Client: The target is phosphoheptose isomerase from Chrysiogenaceae.

Target sequence: MDTYDIISRQLKEHRQLLDQMEQLIPTIATIADVIAGALRHKHKVLLMGNGGSASDAMHMAGELLGRFLLERHSYPAIALCADNAAMTAIANDYGYENVFRRQVEGLCQGGDIVFGISTSGNSPNVISAMEEAHRKGGVTISLSGRDGGKLAAMTHHSIIIPSPHTPRIQEMHIMVIHILCDLIEKRMEFG

Starting binder: DAQELIRTAARNRAQNGLLPPEEKELYKELLNAPDEKFDEVYEKAKKELGEEPFAPALALAKQ

Predicted starting complex, target first:
């Protein structure tokens, strides 16, 4: 397969997947309402993911805590994957499956948003965190791909990117994150 | 509530654009089943779809 085919195939995959994303508009809108509602009631957003999904979690936290497109007050958001001391200490002492669960145990309060990002929907450390989030009374949201895995069946809300290709899934994940940040700001600042 | 968690799982899975239409309809039937028919519709869905799609919801209901 030559370089042209490698590039062209991936562009085509992205285009085709983007067309399917229109089916997700109502779900994306609902999740924006849920997050904005939680923020209006002084709750916070806890985000998590592994690898590229850890980058996405940190990206979204930065957009909420900093700002996105509007000048506005900070919205409370924490990417649990960003605290290297917590991640390494928990992994060392309790195992990697617990790196997000232990932080949810300590930080999550009733009504908080717990937002897990997993392209497979089957990341054990995200699943374990969602189990703990339910025990804490958190509102659980998953952003996944493929068939949604276990996460789609256990979170209050779920966005499933309908692709088997991790790079394509993550392209849609960052797009959804940006759309959510835009909608959340508008709902928080203009109602 | 196990019933509510199962309905939530069905709603989330029915949104999957890659599902065959007949599977998507089973999830929609379960999501929309009246309370008095829920167990009957759930057993039908399990028979056709298997137990795996619902196992995480059932695990949450037990914790």
């Amino acid at each position: 397969m030559d370089t042209y085919d490698i590039i062209s195939r991936q562009l085509k995959e992205h285009r085709q997947l983007l067309d399917q994303m229109e089916q997700l508009i109502p779900t994306i809108a609902t999740i924006a309402d849920v997050i904005a509602g939680a923020l209006r009631h002084k709750h916070k957003v806890l985000l998590m993911g592994n690898g590229g999904s850890a980058s996405d979690a940190m990206h979204m936290a930065g957009e909420l805590l900093g700002r996105f497109l509007l000048e506005r007050h900070s919205y409370p958001a924490i990417a649990l994957c960003a605290d290297n001391a917590a991640m390494t200490a928990i992994a060392n002492d309790y195992g990697y499956e617990n790196v997000f669960r232990r932080q949810v145990e300590g930080l999550c309060q009733g009504g908080d948003i717990v937002f897990g990002i997993s392209t497979s929907g089957n990341s054990p450390n995200v699943i374990s965190a969602m189990e703990e989030a339910h025990r804490k009374g958190g509102v659980t949201i998953s952003l996944s791909g493929r068939d949604g895995g276990k996460l789609a069946a256990m979170t209050h809300h779920s966005i499933i990117i309908p692709s088997p290709h991790t790079p394509r899934i993550q392209e849609m994940h960052i797009m959804v994150i940006h759309i959510l940040c835009d909608l959340i700001e508008k709902r928080m600042e203009f109602g | 509530d196990a019933q509510e968690l199962i309905r939530t799982a069905a709603r989330n899975r029915a949104q999957n654009g890659l599902l065959p239409p007949e599977e998507k309809e089973l999830y929609k039937e379960l999501l929309n089943a009246p309370d008095e028919k829920f167990d009957e519709v759930y057993e039908k869905a399990k028979k056709e779809l298997g137990e795996e799609p619902f196992a995480p919801a059932l695990a949450l209901a037990k914790q």

Consultant: Every structure and binding outcome here is a computed prediction rather than a measurement.

Client: Does the mutant with binder edits L18M and A57G show enhanced affinity over the starting design, our first parent?

Consultant: No, predicted affinity is greatly diminished. In the parent, loop residue L18 rests against target P162 and S163, while A57 in helix 4 grazes target A153. The mutant has no reliable placement on the target, and this pair alone cannot show which edit is responsible.

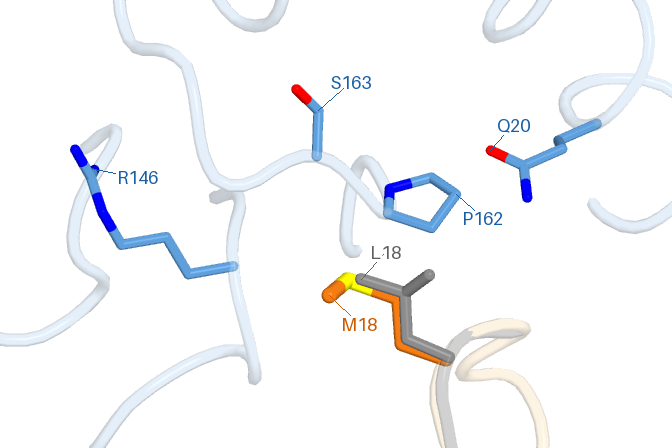
L18M near target Q20, R146, P162 and S163, with the old side chain gray, the new one orange and target residues blue. The close-ups each come from a single predicted structure, whose polar contacts are dashed; a bond that most other predictions lack is treated as absent in the text.

Client: Can you tell me whether A57G alone damages the interface?

Consultant: Yes, binding likely suffers badly. The contact with target A153 is light, yet without the methyl group no dependable complex emerges. Glycine may destabilize helix 4. This edit suffices to explain the previous loss, so L18M remains unjudged.

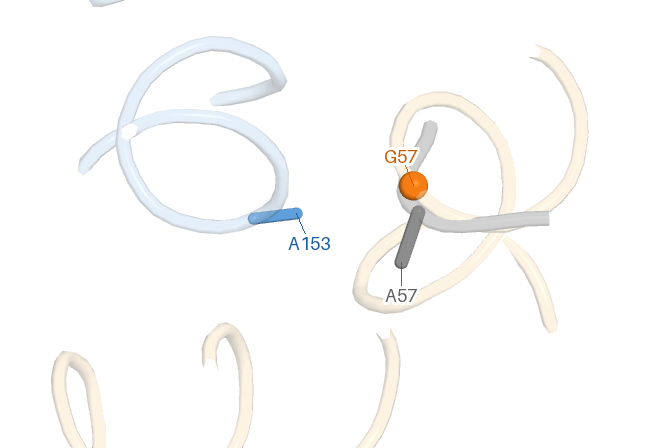
A57G beside target A153.

Client: Should N12Q with P53G be considered a downgrade from the parent?

Consultant: Yes, a large predicted downgrade. N12, in helix 1, hydrogen-bonds to the backbone of target A152 and T155 and lies against A152 and S158, while P53 in helix 4 brushes A153. The mutant's position is uncertain. Glutamine may overreach those backbone partners, or glycine may loosen the helix; the two effects cannot be separated.

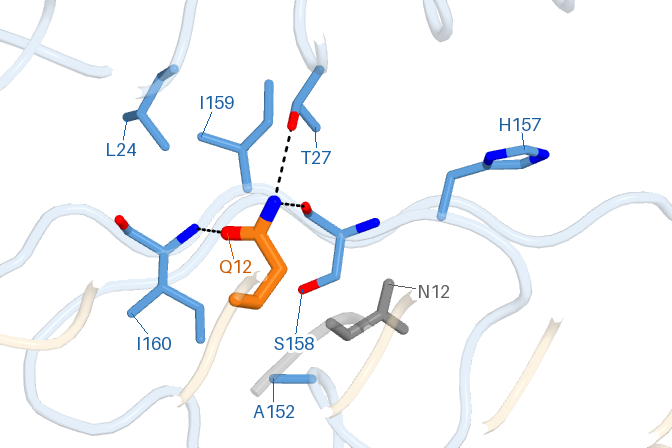
N12Q among target residues including A152, H157, S158 and I160.

Client: Does G17E bring about stronger binding than the parent's?

Consultant: No, predicted binding weakens sharply. G17 sits in a binder loop, just reaching target Q23 and P162, and the glutamate version finds no convincing fit. The loop may need glycine's backbone freedom or lack room for a side chain.

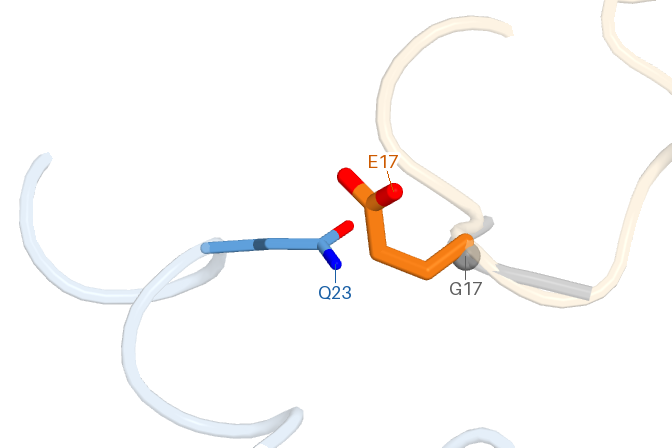
G17E near target Q23, laid onto the parent's pose.

Client: Does G17S with A57L show enhanced affinity?

Consultant: No, computed affinity is much diminished, with no trustworthy arrangement of the two chains. Even serine may be too much for the loop near target P162, or leucine may crowd target A153. Either edit could be responsible.

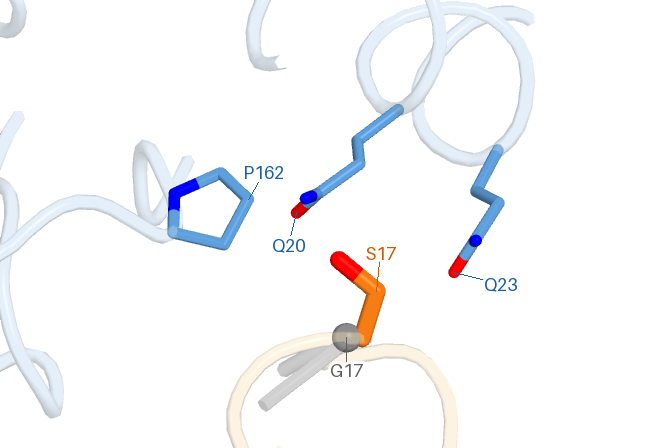
G17S near target Q20, Q23 and P162, laid onto the parent's pose.

Client: Do R13V and Q63N together damage the interface?

Consultant: Yes, binding likely suffers. R13 in helix 1 hydrogen-bonds to the backbone of target D147 and G149, whereas valine offers only nonpolar contact with A153. The binder's terminal Q63 hydrogen-bonds to target R135 and the E131 backbone, whereas the shorter asparagine hardly reaches R135. Both edits give up polar contacts, so either could contribute.

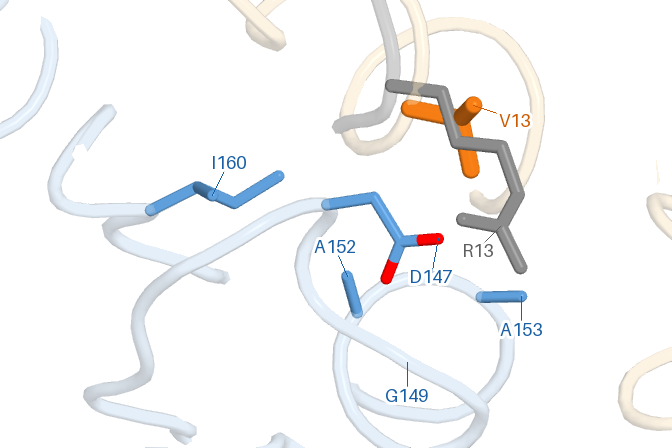
R13V with target D147, G149, A152, A153 and I160.

Client: Is the N12L mutant a downgrade?

Consultant: Yes, a severe predicted downgrade, leaving no credible docking. Leucine is close to asparagine in size, but its side chain cannot hydrogen-bond to the backbone of target A152 and T155. Together with the N12Q mutant, this suggests that the site wants a short amide.

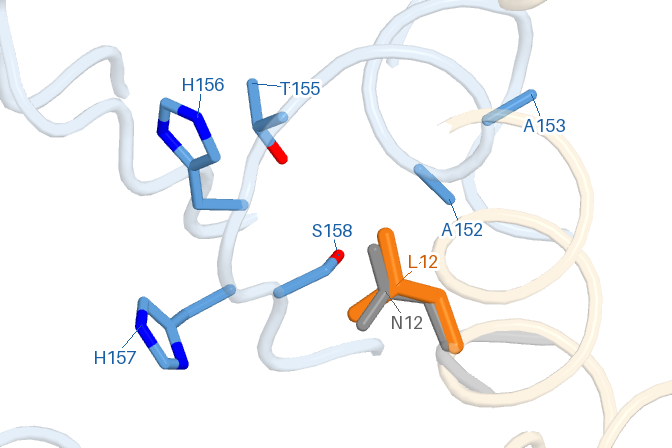
N12L near target A152, T155 and S158, laid onto the parent's pose.

Client: Does Q63E bring about stronger binding?

Consultant: No, modelled binding weakens. Glutamate forms a salt bridge with target R135 but loses glutamine's hydrogen bond to the E131 backbone. A carboxylate cannot donate that bond and may be repelled by E131, so the new charge pairing apparently fails to compensate.

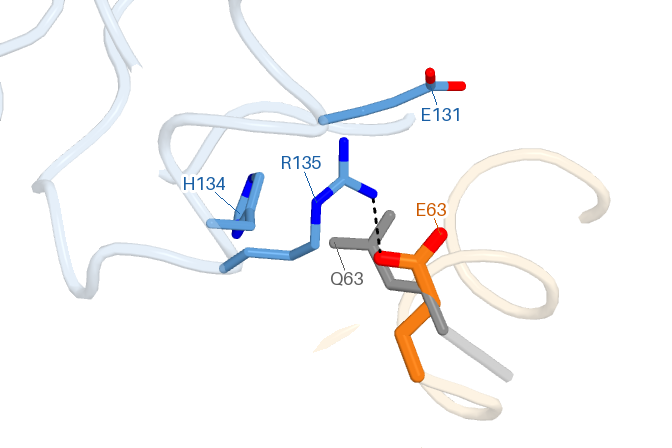
Q63E beside target E131, H134 and R135.

Client: Does L60Y show enhanced affinity over the parent?

Consultant: No, expected affinity is greatly diminished. L60 in helix 4 nestles against target E131, H134 and M154, and the tyrosine mutant cannot be placed with any certainty. A long, rigid ring with a polar tip probably fits this shallow patch less well than leucine.

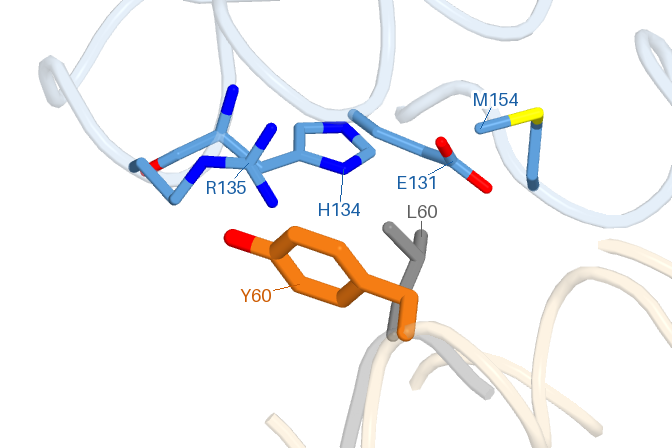
L60Y with target E131, H134, R135 and M154.

Client: Would Q15D damage the interface?

Consultant: Yes, binding likely suffers. Loop residue Q15 skims target L24, T27 and S158, while aspartate makes only faint contact with Q23. Such marginal contacts do not explain the loss well.

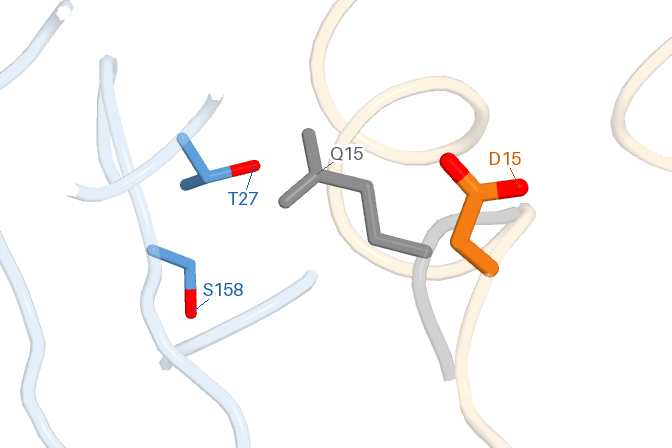
Q15D near target T27 and S158.

Client: Should we regard A9F as a downgrade?

Consultant: Yes, a steep predicted downgrade. A9 in helix 1 sits against target A153, and with phenylalanine no reliable complex forms in the prediction. The ring probably holds the helix too far from the target for its neighbours to make their backbone hydrogen bonds.

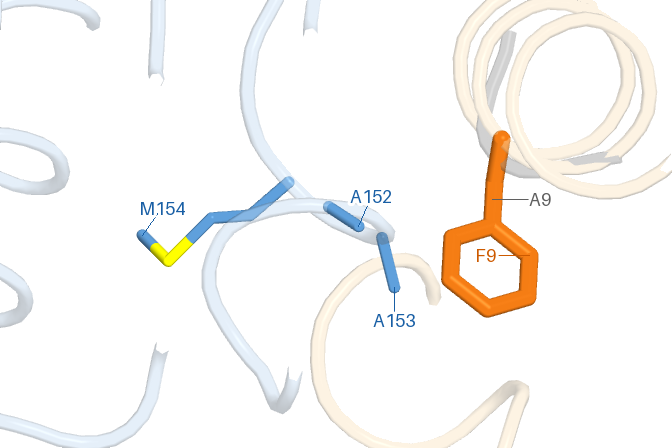
A9F against target A152, A153 and M154, laid onto the parent's pose.

Client: Does T8I with A9G bring about stronger binding?

Consultant: Yes, stronger binding is predicted, and this mutant becomes the parent. I8 leans on target H156 as threonine did, but with more nonpolar surface. G9 only brushes target A152 and A153, where alanine pressed on A153. Better packing at H156 or extra room for helix 1 could explain the gain, but neither edit is tested alone.

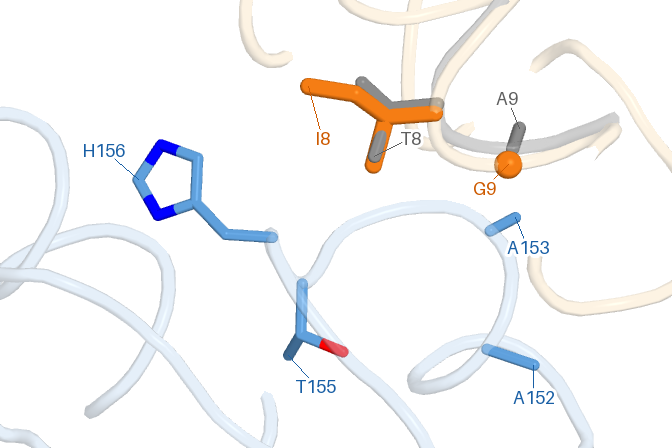
T8I and A9G with target A152, A153, T155 and H156.

Client: On this parent, does Q15D show enhanced affinity?

Consultant: Yes, predicted affinity is enhanced, so Q15D is carried forward. Here Q15 hydrogen-bonds to target T27, and aspartate exchanges that for a glancing contact with Q23. Elsewhere, binder R13 settles against target A152 and A153 but loses its bond to the G149 backbone, and binder N16 leaves target I160. These shifts do not clearly explain the gain. The same edit is unfavorable in the starting design, so its effect appears to depend on the surrounding sequence.

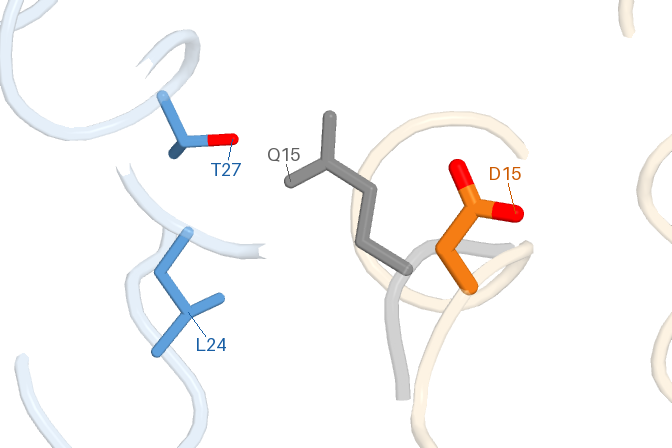
Q15D near target L24 and T27.

Client: Can you tell me whether L18F damages the interface?

Consultant: No, it likely benefits binding, and it joins the parent. L18 by now contacts target R146, P162 and S163; phenylalanine keeps these and extends to D147 and P164. Binder N16 also regains target I160, and binder L19 meets D147. The broad, flat ring plausibly suits the proline surfaces and helps seat the whole loop.

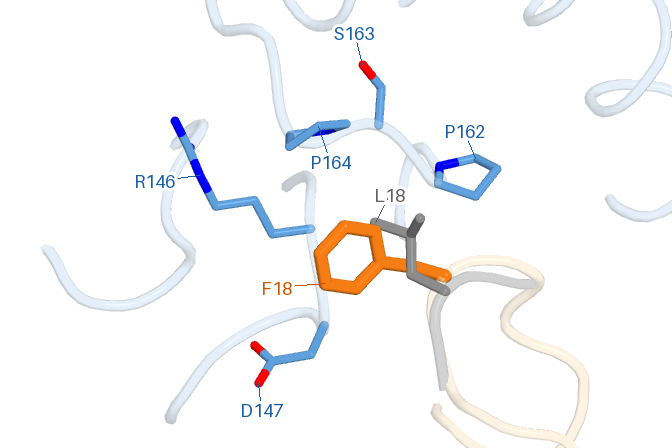
L18F among target R146, D147, P162, S163 and P164.

Client: Is G9I a downgrade from that parent?

Consultant: Yes, a large predicted downgrade. Glycine lies lightly over target A152 and A153, while isoleucine leaves the binder's placement unresolved. As with phenylalanine, the likely cause is too much bulk where helix 1 approaches the target closely.

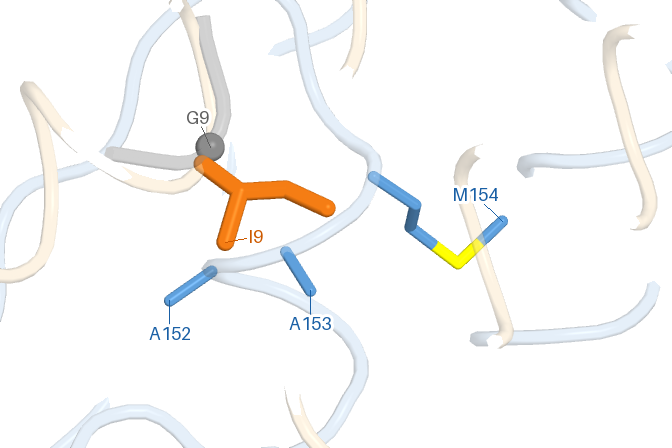
G9I against target A152, A153 and M154, laid onto the parent's pose.

Client: Which design is best overall?

Consultant: The one carrying T8I, A9G, Q15D and L18F. It is predicted to bind far better than the starting design, with a confidently modelled interface.

Final binder: DAQELIRIGARNRADNGFLPPEEKELYKELLNAPDEKFDEVYEKAKKELGEEPFAPALALAKQ

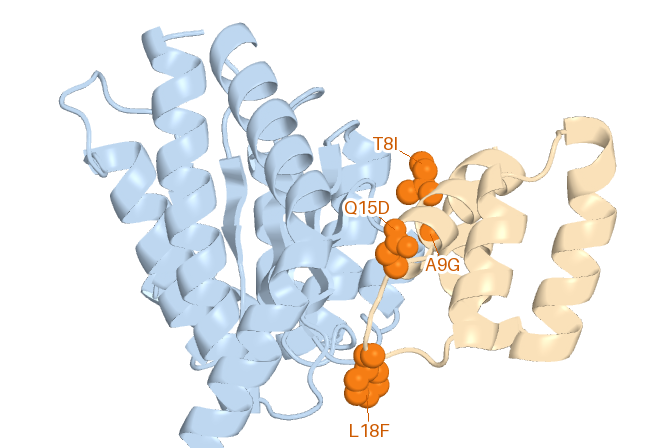
The final complex, with the target pale blue, the binder pale orange and the changed side chains as orange spheres.

Client: What does this target want from a binder?

Consultant: The predictions favor a helix lying close along the target backbone. Binder N12 supplies a short amide that bonds to the backbone of target A152, T155 and S158, and binder R11 bonds to that of H156. Beside them, I8 covers target H156 and R13 rests on A152 and A153. Position 9 should stay as small as glycine or alanine.

In the binder's loop, the predictions favor glycine at 17 and an aromatic ring at 18, spread over target R146, D147 and P162 to P164. N16 and L19 add support, while aspartate at 15 helps only in the design already carrying I8 and G9.

At the binder's other end, P56 meets target K150 and A153, alanine is preferred at 57, and leucine at 60 fits against target E131, H134 and M154. Glutamine at 63 offers a neutral amide long enough to link target E131 and R135.

The changes to avoid, on these predictions, are bulk at 9, a nonpolar replacement at 12, glutamate at 17 or 63, glycine at 57 and tyrosine at 60.